The target is a TIGR04325 family methyltransferase from Leptospira.

Target sequence: MIKRLFGFLWNKERKVEITFTGNYATWDEASTICSGYDSDIIINKVKESLELVRDGKAIYERDSVIFDNIEYSQPLLVGLLFASALNGGKLKVLDFGGSVGSSYFQNRKFLSKLPLVEWSIVEQEKMVSIGKLEFENKELRFFHTIDEAVKNRQPETVILSSVLPYIKNPYEVLALIKSFNFETIIVDRTPFFIKDLPDRITIETVPPEIYIAKYPAWFFNYKTFLDFLSDKYELVESFESNDHYSLVDAEIIYRALIFKRKI

Starting binder: MSSSSSSDRDEFIPLFLELLRRQMKSRSPKQSEKKLSLIMKILKKGFKSLEELKEFFEENPDFNFDDDDDDDDEEFLKKLE

All structures and binding outcomes here are computed predictions, not measurements.

## Mutant 1

In the starting binder, our first template, Arg21 forms a salt bridge with target Glu237, Pro29 rests on target Tyr72, and Ser37 hydrogen-bonds to target Lys113. Do Arg21→Gln, Pro29→Phe and Ser37→Asn make the binder stickier?

Prediction: No, far less sticky. No reliable complex emerges. Neutral glutamine cannot keep the salt bridge, which may contribute.

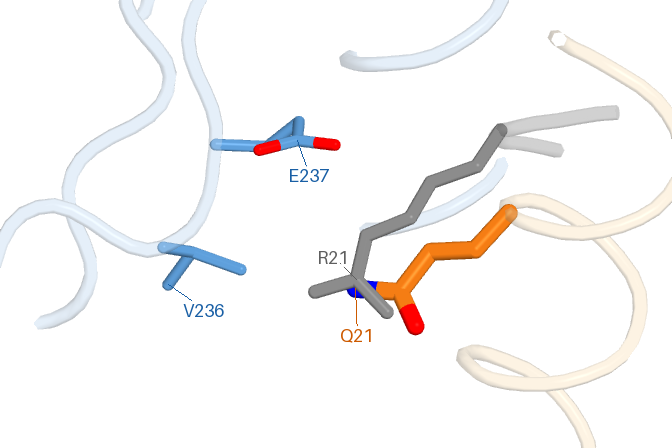
Arg21→Gln near target Val236 and Glu237, with the old side chain gray, the new one orange and target residues blue. Dashes in these pictures mark polar contacts in a single prediction; only those that persist from model to model count as bonds in the text.

## Mutant 2

Binder Phe16 lies against target Leu81 and Ala85, Leu43 against target Ser84, Ala85 and Leu114, and Ser37 bonds to target Lys113. Would Phe16→Asn, Ser37→Glu and Leu43→Gln raise or lower binding?

Prediction: Lower it sharply, most likely. The binder finds no dependable placement, plausibly because polar amides suit this greasy surface poorly.

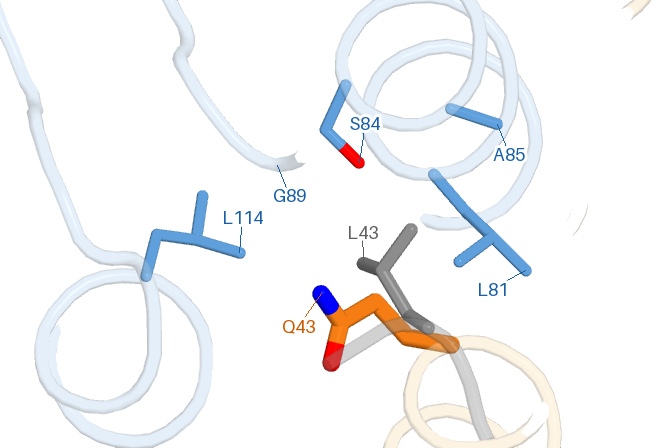
Leu43→Gln with target Leu81, Ser84, Ala85 and Leu114.

## Mutant 3

Binder Leu20 nestles among target Val78, Leu81 and Phe82. Glu33 hydrogen-bonds to target Tyr72 and pairs with target Lys109, while Lys30 has no lasting partner. Do Leu20→Tyr, Lys30→Met and Glu33→Arg bring stronger binding?

Prediction: No, binding weakens greatly. The docking is uncertain. Tyrosine may crowd the hydrophobic site, and arginine could repel target Lys109.

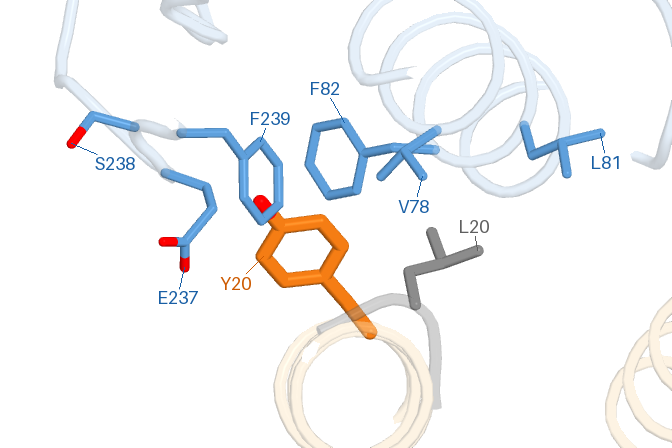
Leu20→Tyr, laid onto the template's pose, near target Val78, Leu81 and Phe82.

## Mutant 4

Binder Arg9 has no steady partner, Gln23 hydrogen-bonds with target Tyr72 and Ser73, and Met40 contacts target Leu81, Phe110, Lys113 and Leu114. Might Arg9→Tyr, Gln23→Tyr and Met40→Leu make a weaker binder?

Prediction: Not weaker; stronger, in fact. Tyr9 leans on target Leu86 and hydrogen-bonds to its backbone. Tyr23 hydrogen-bonds to target Gln74 and covers it and Val78. Leu40 keeps target Phe110 and Lys113. The rings probably help by burying more surface, though no mutation is tested alone. This becomes the template.

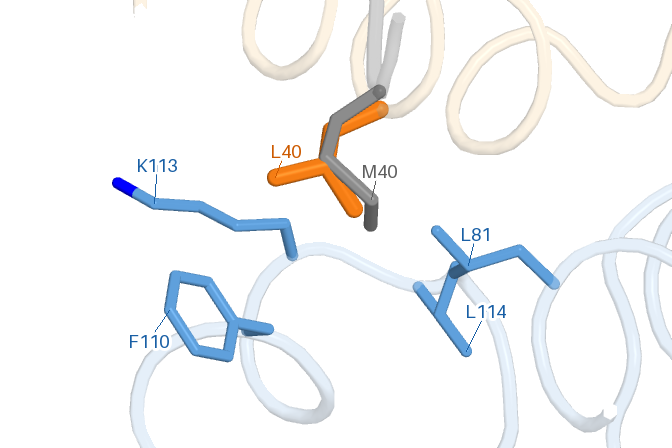
Met40→Leu with target Leu81, Phe110, Lys113 and Leu114.

## Mutant 5

Binder Tyr9 holds target Leu86, Leu20 meets target Val78, Leu81 and Phe82, and Leu40 meets target Phe110 and Lys113. Do Tyr9→Gln, Leu20→Gly and Leu40→Ala improve, impair or maintain binding?

Prediction: They likely impair it severely. No credible complex forms. Shrinking both leucines presumably removes hydrophobic contact, and glycine may loosen the first helix.

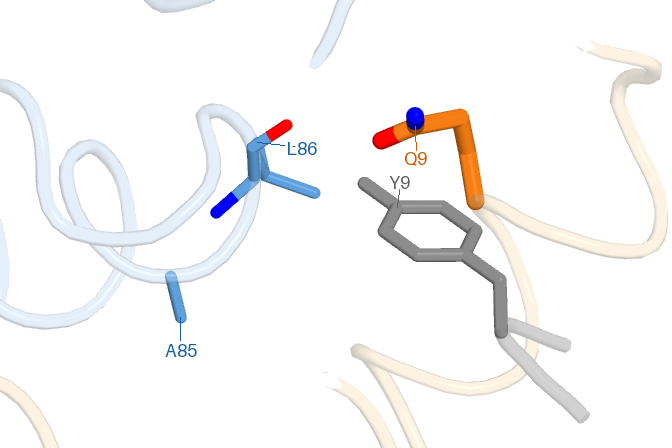
Tyr9→Gln, laid onto the template's pose, beside target Ala85 and Leu86.

## Mutant 6

Binder Leu20 occupies its hydrophobic site. In a binder loop, Phe47 has no lasting target contact and Lys48 grazes target Gly88. How do Leu20→Val, Phe47→Ser and Lys48→Asn affect complex formation?

Prediction: It is strongly disfavoured. The binder's position is unresolved. Shorter, β-branched valine may fit the site poorly, though the loop mutations could also matter.

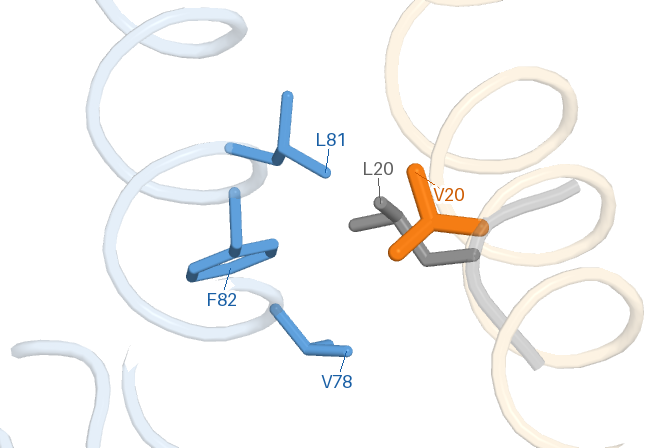
Leu20→Val with target Val78, Leu81 and Phe82.

## Mutant 7

Binder Ile13 contacts target Ala85 and Leu86, Leu43 sits among target Leu81, Ser84, Ala85, Gly89 and Leu114, and Gly46 brushes target Gly88. Do Ile13→Met, Leu43→Trp and Gly46→Asn make the binder stickier?

Prediction: No, much less sticky. No trustworthy arrangement appears. Tryptophan may be too bulky for the space leucine fills.

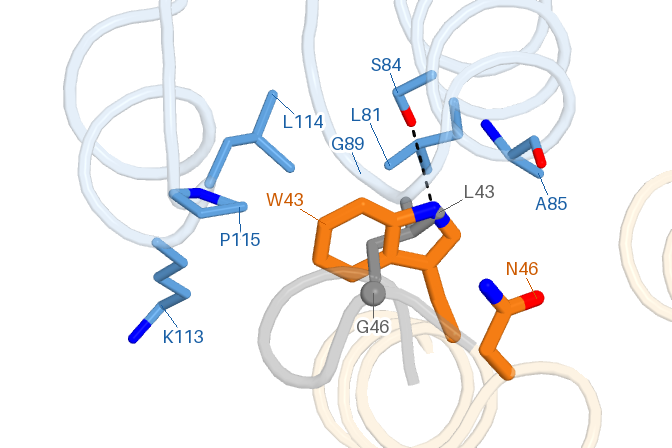
Leu43→Trp and Gly46→Asn near target Leu81, Ser84, Ala85, Gly89 and Leu114.

## Mutant 8

Binder Leu20 meets target Val78, Leu81 and Phe82, Arg21 pairs with target Glu237, and Met24 reaches target Gln74, Pro75, Val78 and Phe239. Would Leu20→Trp, Arg21→Trp and Met24→Val raise or lower binding?

Prediction: Lower it substantially, most likely. The complex is poorly defined. Excess bulk, a lost salt bridge and valine's shorter reach could each contribute.

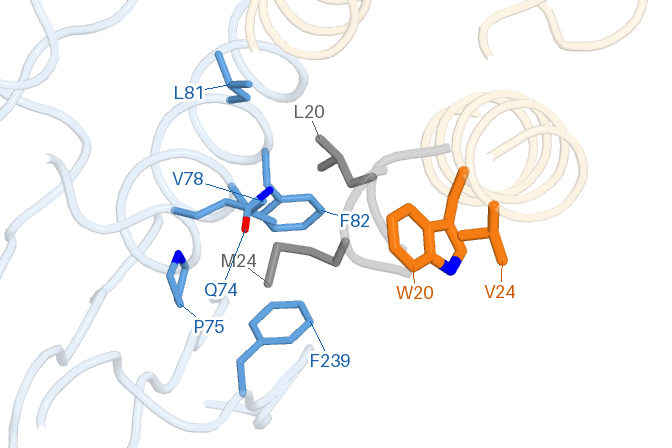
Leu20→Trp and Met24→Val, laid onto the template's pose, near target Pro75, Val78, Phe82 and Phe239.

## Mutant 9

Binder Lys35 and Asn64 have no steady target partners, and Lys48 skims target Gly88. Do Lys35→Arg, Lys48→Glu and Asn64→Lys bring stronger binding?

Prediction: No, binding weakens greatly. None of the new residues holds a target contact, and so small a contact change does not explain the loss.

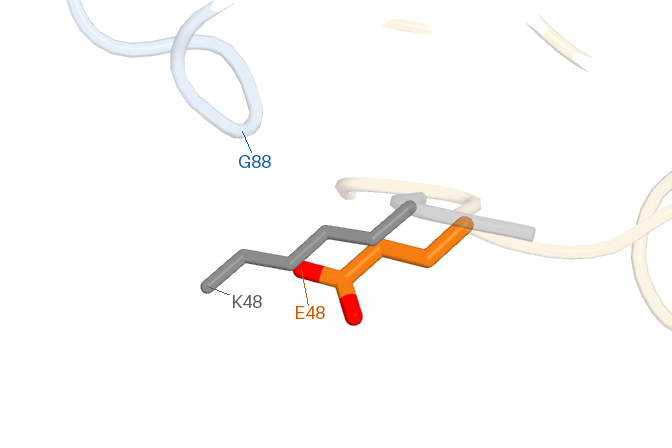
Lys48→Glu near target Gly88.

## Mutant 10

Binder Phe16 rests on target Ala85, which Phe12 only grazes, and Gly46 brushes target Gly88. Might Phe12→Glu, Phe16→Leu and Gly46→Thr make a weaker binder?

Prediction: Yes, a much weaker one. No convincing placement is found. Glutamate may be unwelcome beside a nonpolar patch, or the loop may need glycine's flexibility.

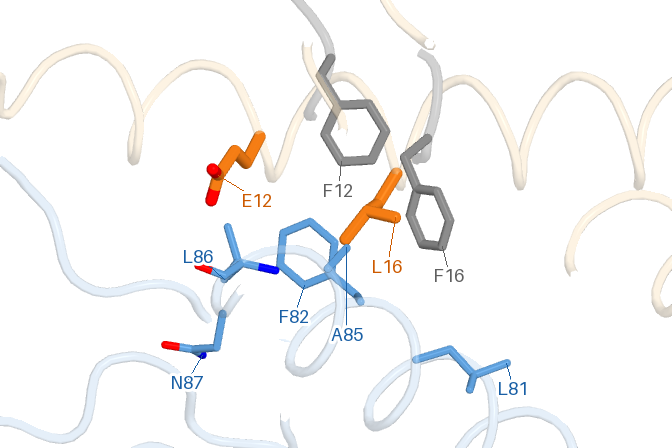
Phe16→Leu and Phe12→Glu, laid onto the template's pose, near target Leu81, Phe82, Ala85 and Leu86.

## Mutant 11

Binder Leu40 lies against target Phe110 and Lys113, while Phe12 and Lys48 lightly touch target Ala85 and Gly88, respectively. Do Phe12→Leu, Leu40→Glu and Lys48→Arg improve, impair or maintain binding?

Prediction: They likely impair it badly. The docking is unreliable. Despite target Lys113 nearby, burying a carboxylate against Phe110 is probably costly.

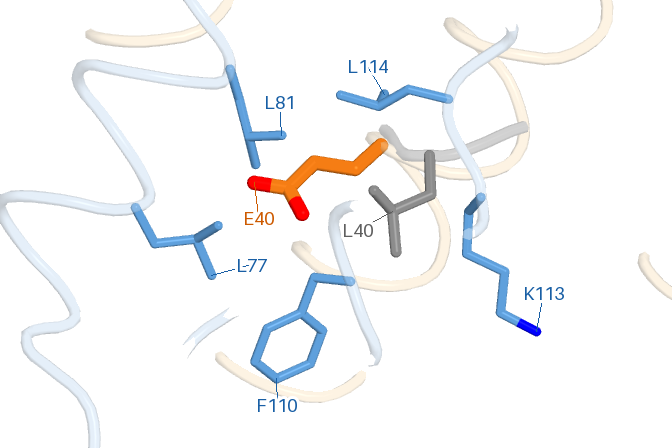
Leu40→Glu, laid onto the template's pose, among target Leu81, Phe110, Lys113 and Leu114.

## Mutant 12

Binder Leu20 and Ile39 both contact target Leu81, and Leu40 meets target Phe110 and Lys113. How do Leu20→Met, Ile39→Val and Leu40→Glu affect complex formation?

Prediction: It is heavily disfavoured. No well-defined complex results. Glu40, shared with Mutant 11, is the likeliest cause, so this says little about methionine at position 20.

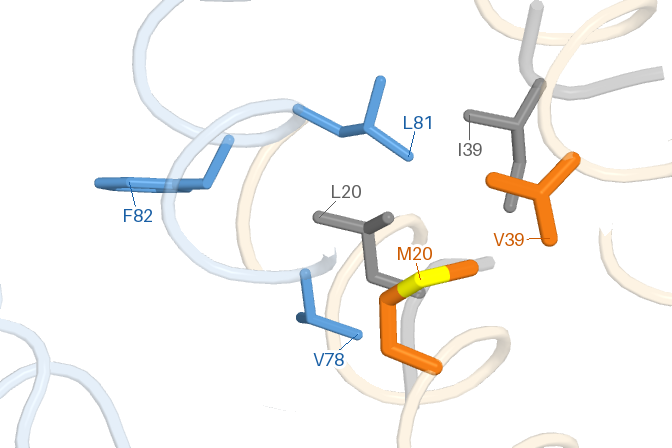
Leu20→Met and Ile39→Val with target Val78, Leu81 and Phe82.

## Mutant 13

Binder Phe16 rests on target Ala85, Arg22 has no lasting partner, and Lys44 grazes target Lys113 and Pro115. Do Phe16→Met, Arg22→Met and Lys44→Gly make the binder stickier?

Prediction: Yes, stickier. Met16 keeps target Ala85, Met22 stays unengaged and Gly44 retains the glancing contacts, while Tyr9 stops leaning on target Leu86. These contacts do not explain the gain, though removing positive charge near target Lys113 might help. This becomes the template.

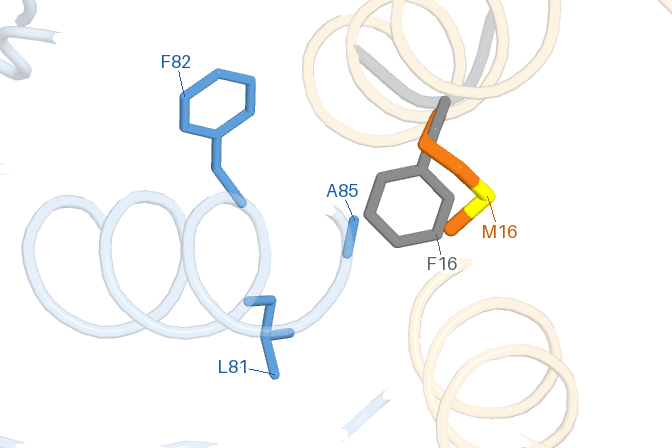
Phe16→Met with target Leu81, Phe82 and Ala85.

## Mutant 14

Binder Glu18, in the first helix, and Leu50, in the third, have no steady target contacts, and Phe47 skims target Gly88. Would Glu18→Met, Phe47→Ile and Leu50→Lys raise or lower binding?

Prediction: Raise it, most likely. None of the new residues engages the target, so any benefit is presumably indirect, perhaps through the binder's fold. This becomes the template.

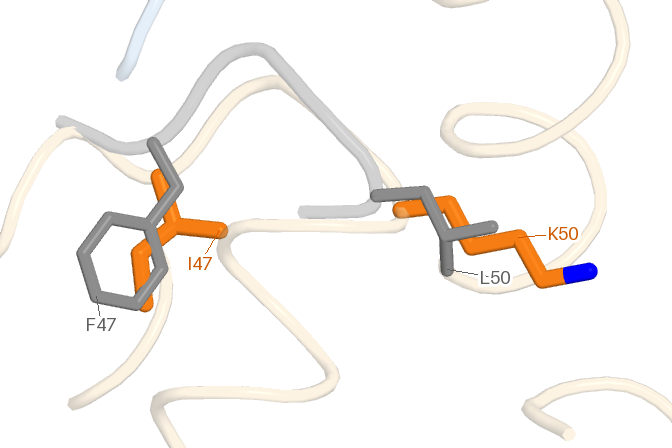
Phe47→Ile and Leu50→Lys, with no target residue close enough to draw.

## Mutant 15

Binder Ser3, Lys41 and Phe65 all lack lasting target contacts. Do Ser3→Glu, Lys41→Ala and Phe65→Asp bring stronger binding?

Prediction: No; binding roughly matches the template's. The new residues also stay unengaged, which probably explains the tolerance, although binder Ile39 gains contact with target Leu81. The template stays.

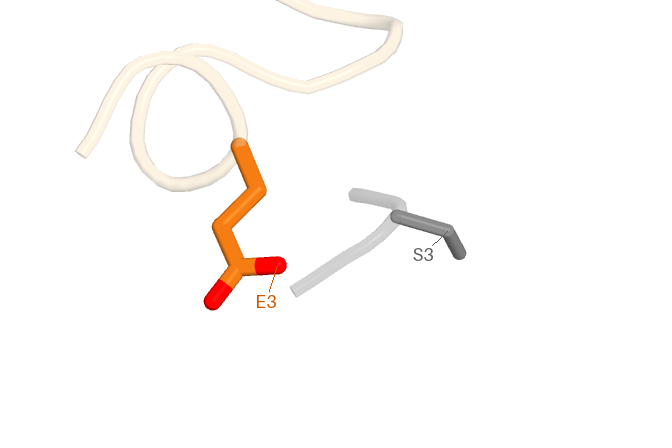
Ser3→Glu, with the old binder laid onto the new pose and no target residue close enough to draw.

## Mutant 16

Binder Arg27 and Lys48, in loops, and Glu55, in the third helix, have no steady target partners. Might Arg27→Lys, Lys48→Gln and Glu55→Lys make a weaker binder?

Prediction: Not weaker, just about equivalent. Only Gln48 reaches the target, at Gly88, a peripheral contact that apparently adds little. The template stays.

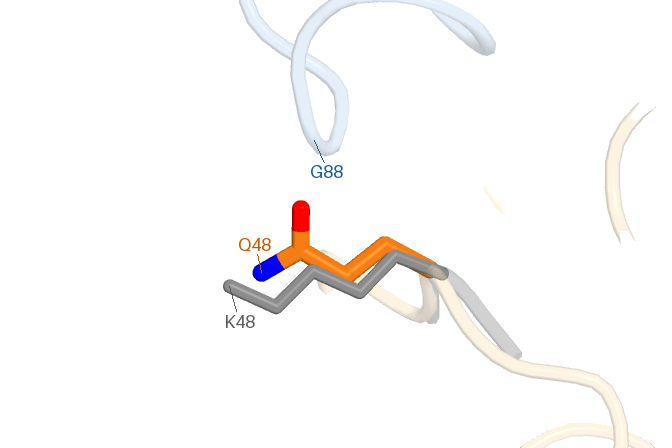
Lys48→Gln beside target Gly88.

## What the target wants

Mutant 14 is the best design, carrying the mutations of Mutants 4 and 13 as well as its own. It is predicted to bind far better than the starting binder, with a confidently modelled interface.

Final binder: MSSSSSSDYDEFIPLMLMLLRMYMKSRSPKQSEKKLSLILKILGKGIKSKEELKEFFEENPDFNFDDDDDDDDEEFLKKLE

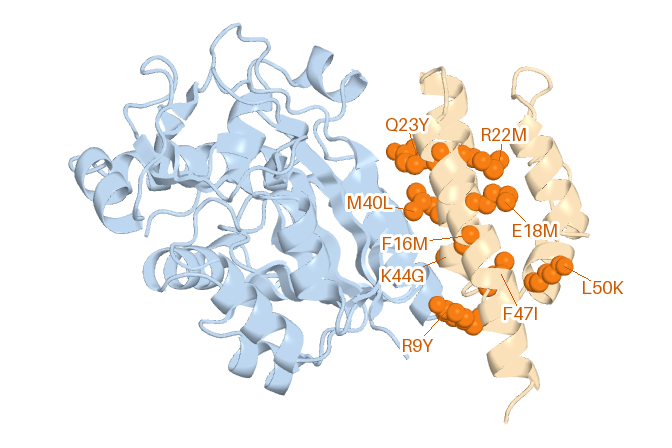
The final complex, with the target pale blue, the binder pale orange and side chains that differ from the start as orange spheres.

The predictions favour two helices presenting hydrophobic side chains to the target surface around Val78, Leu81, Phe82 and Ala85. On the binder's first helix, Ile13 and Met16 cover target Ala85, Leu17 meets target Phe82 and Val236, Leu20 fills the central site, and Met24 reaches target Pro75 and Phe239. On the second, Leu36 and Leu40 flank target Phe110, and Leu43 lies between target Ala85 and Leu114. At the edges, the models favour Arg21 pairing with target Glu237, and Tyr23 combining ring contact with a hydrogen bond to target Gln74.

Because mutations always came in groups, the warnings are inferences. The predictions favour keeping medium-sized nonpolar residues at binder positions 20, 40 and 43. They argue against shrinking or enlarging Leu20, placing alanine or glutamate at 40, placing glutamine or tryptophan at 43, and giving up the Arg21 salt bridge.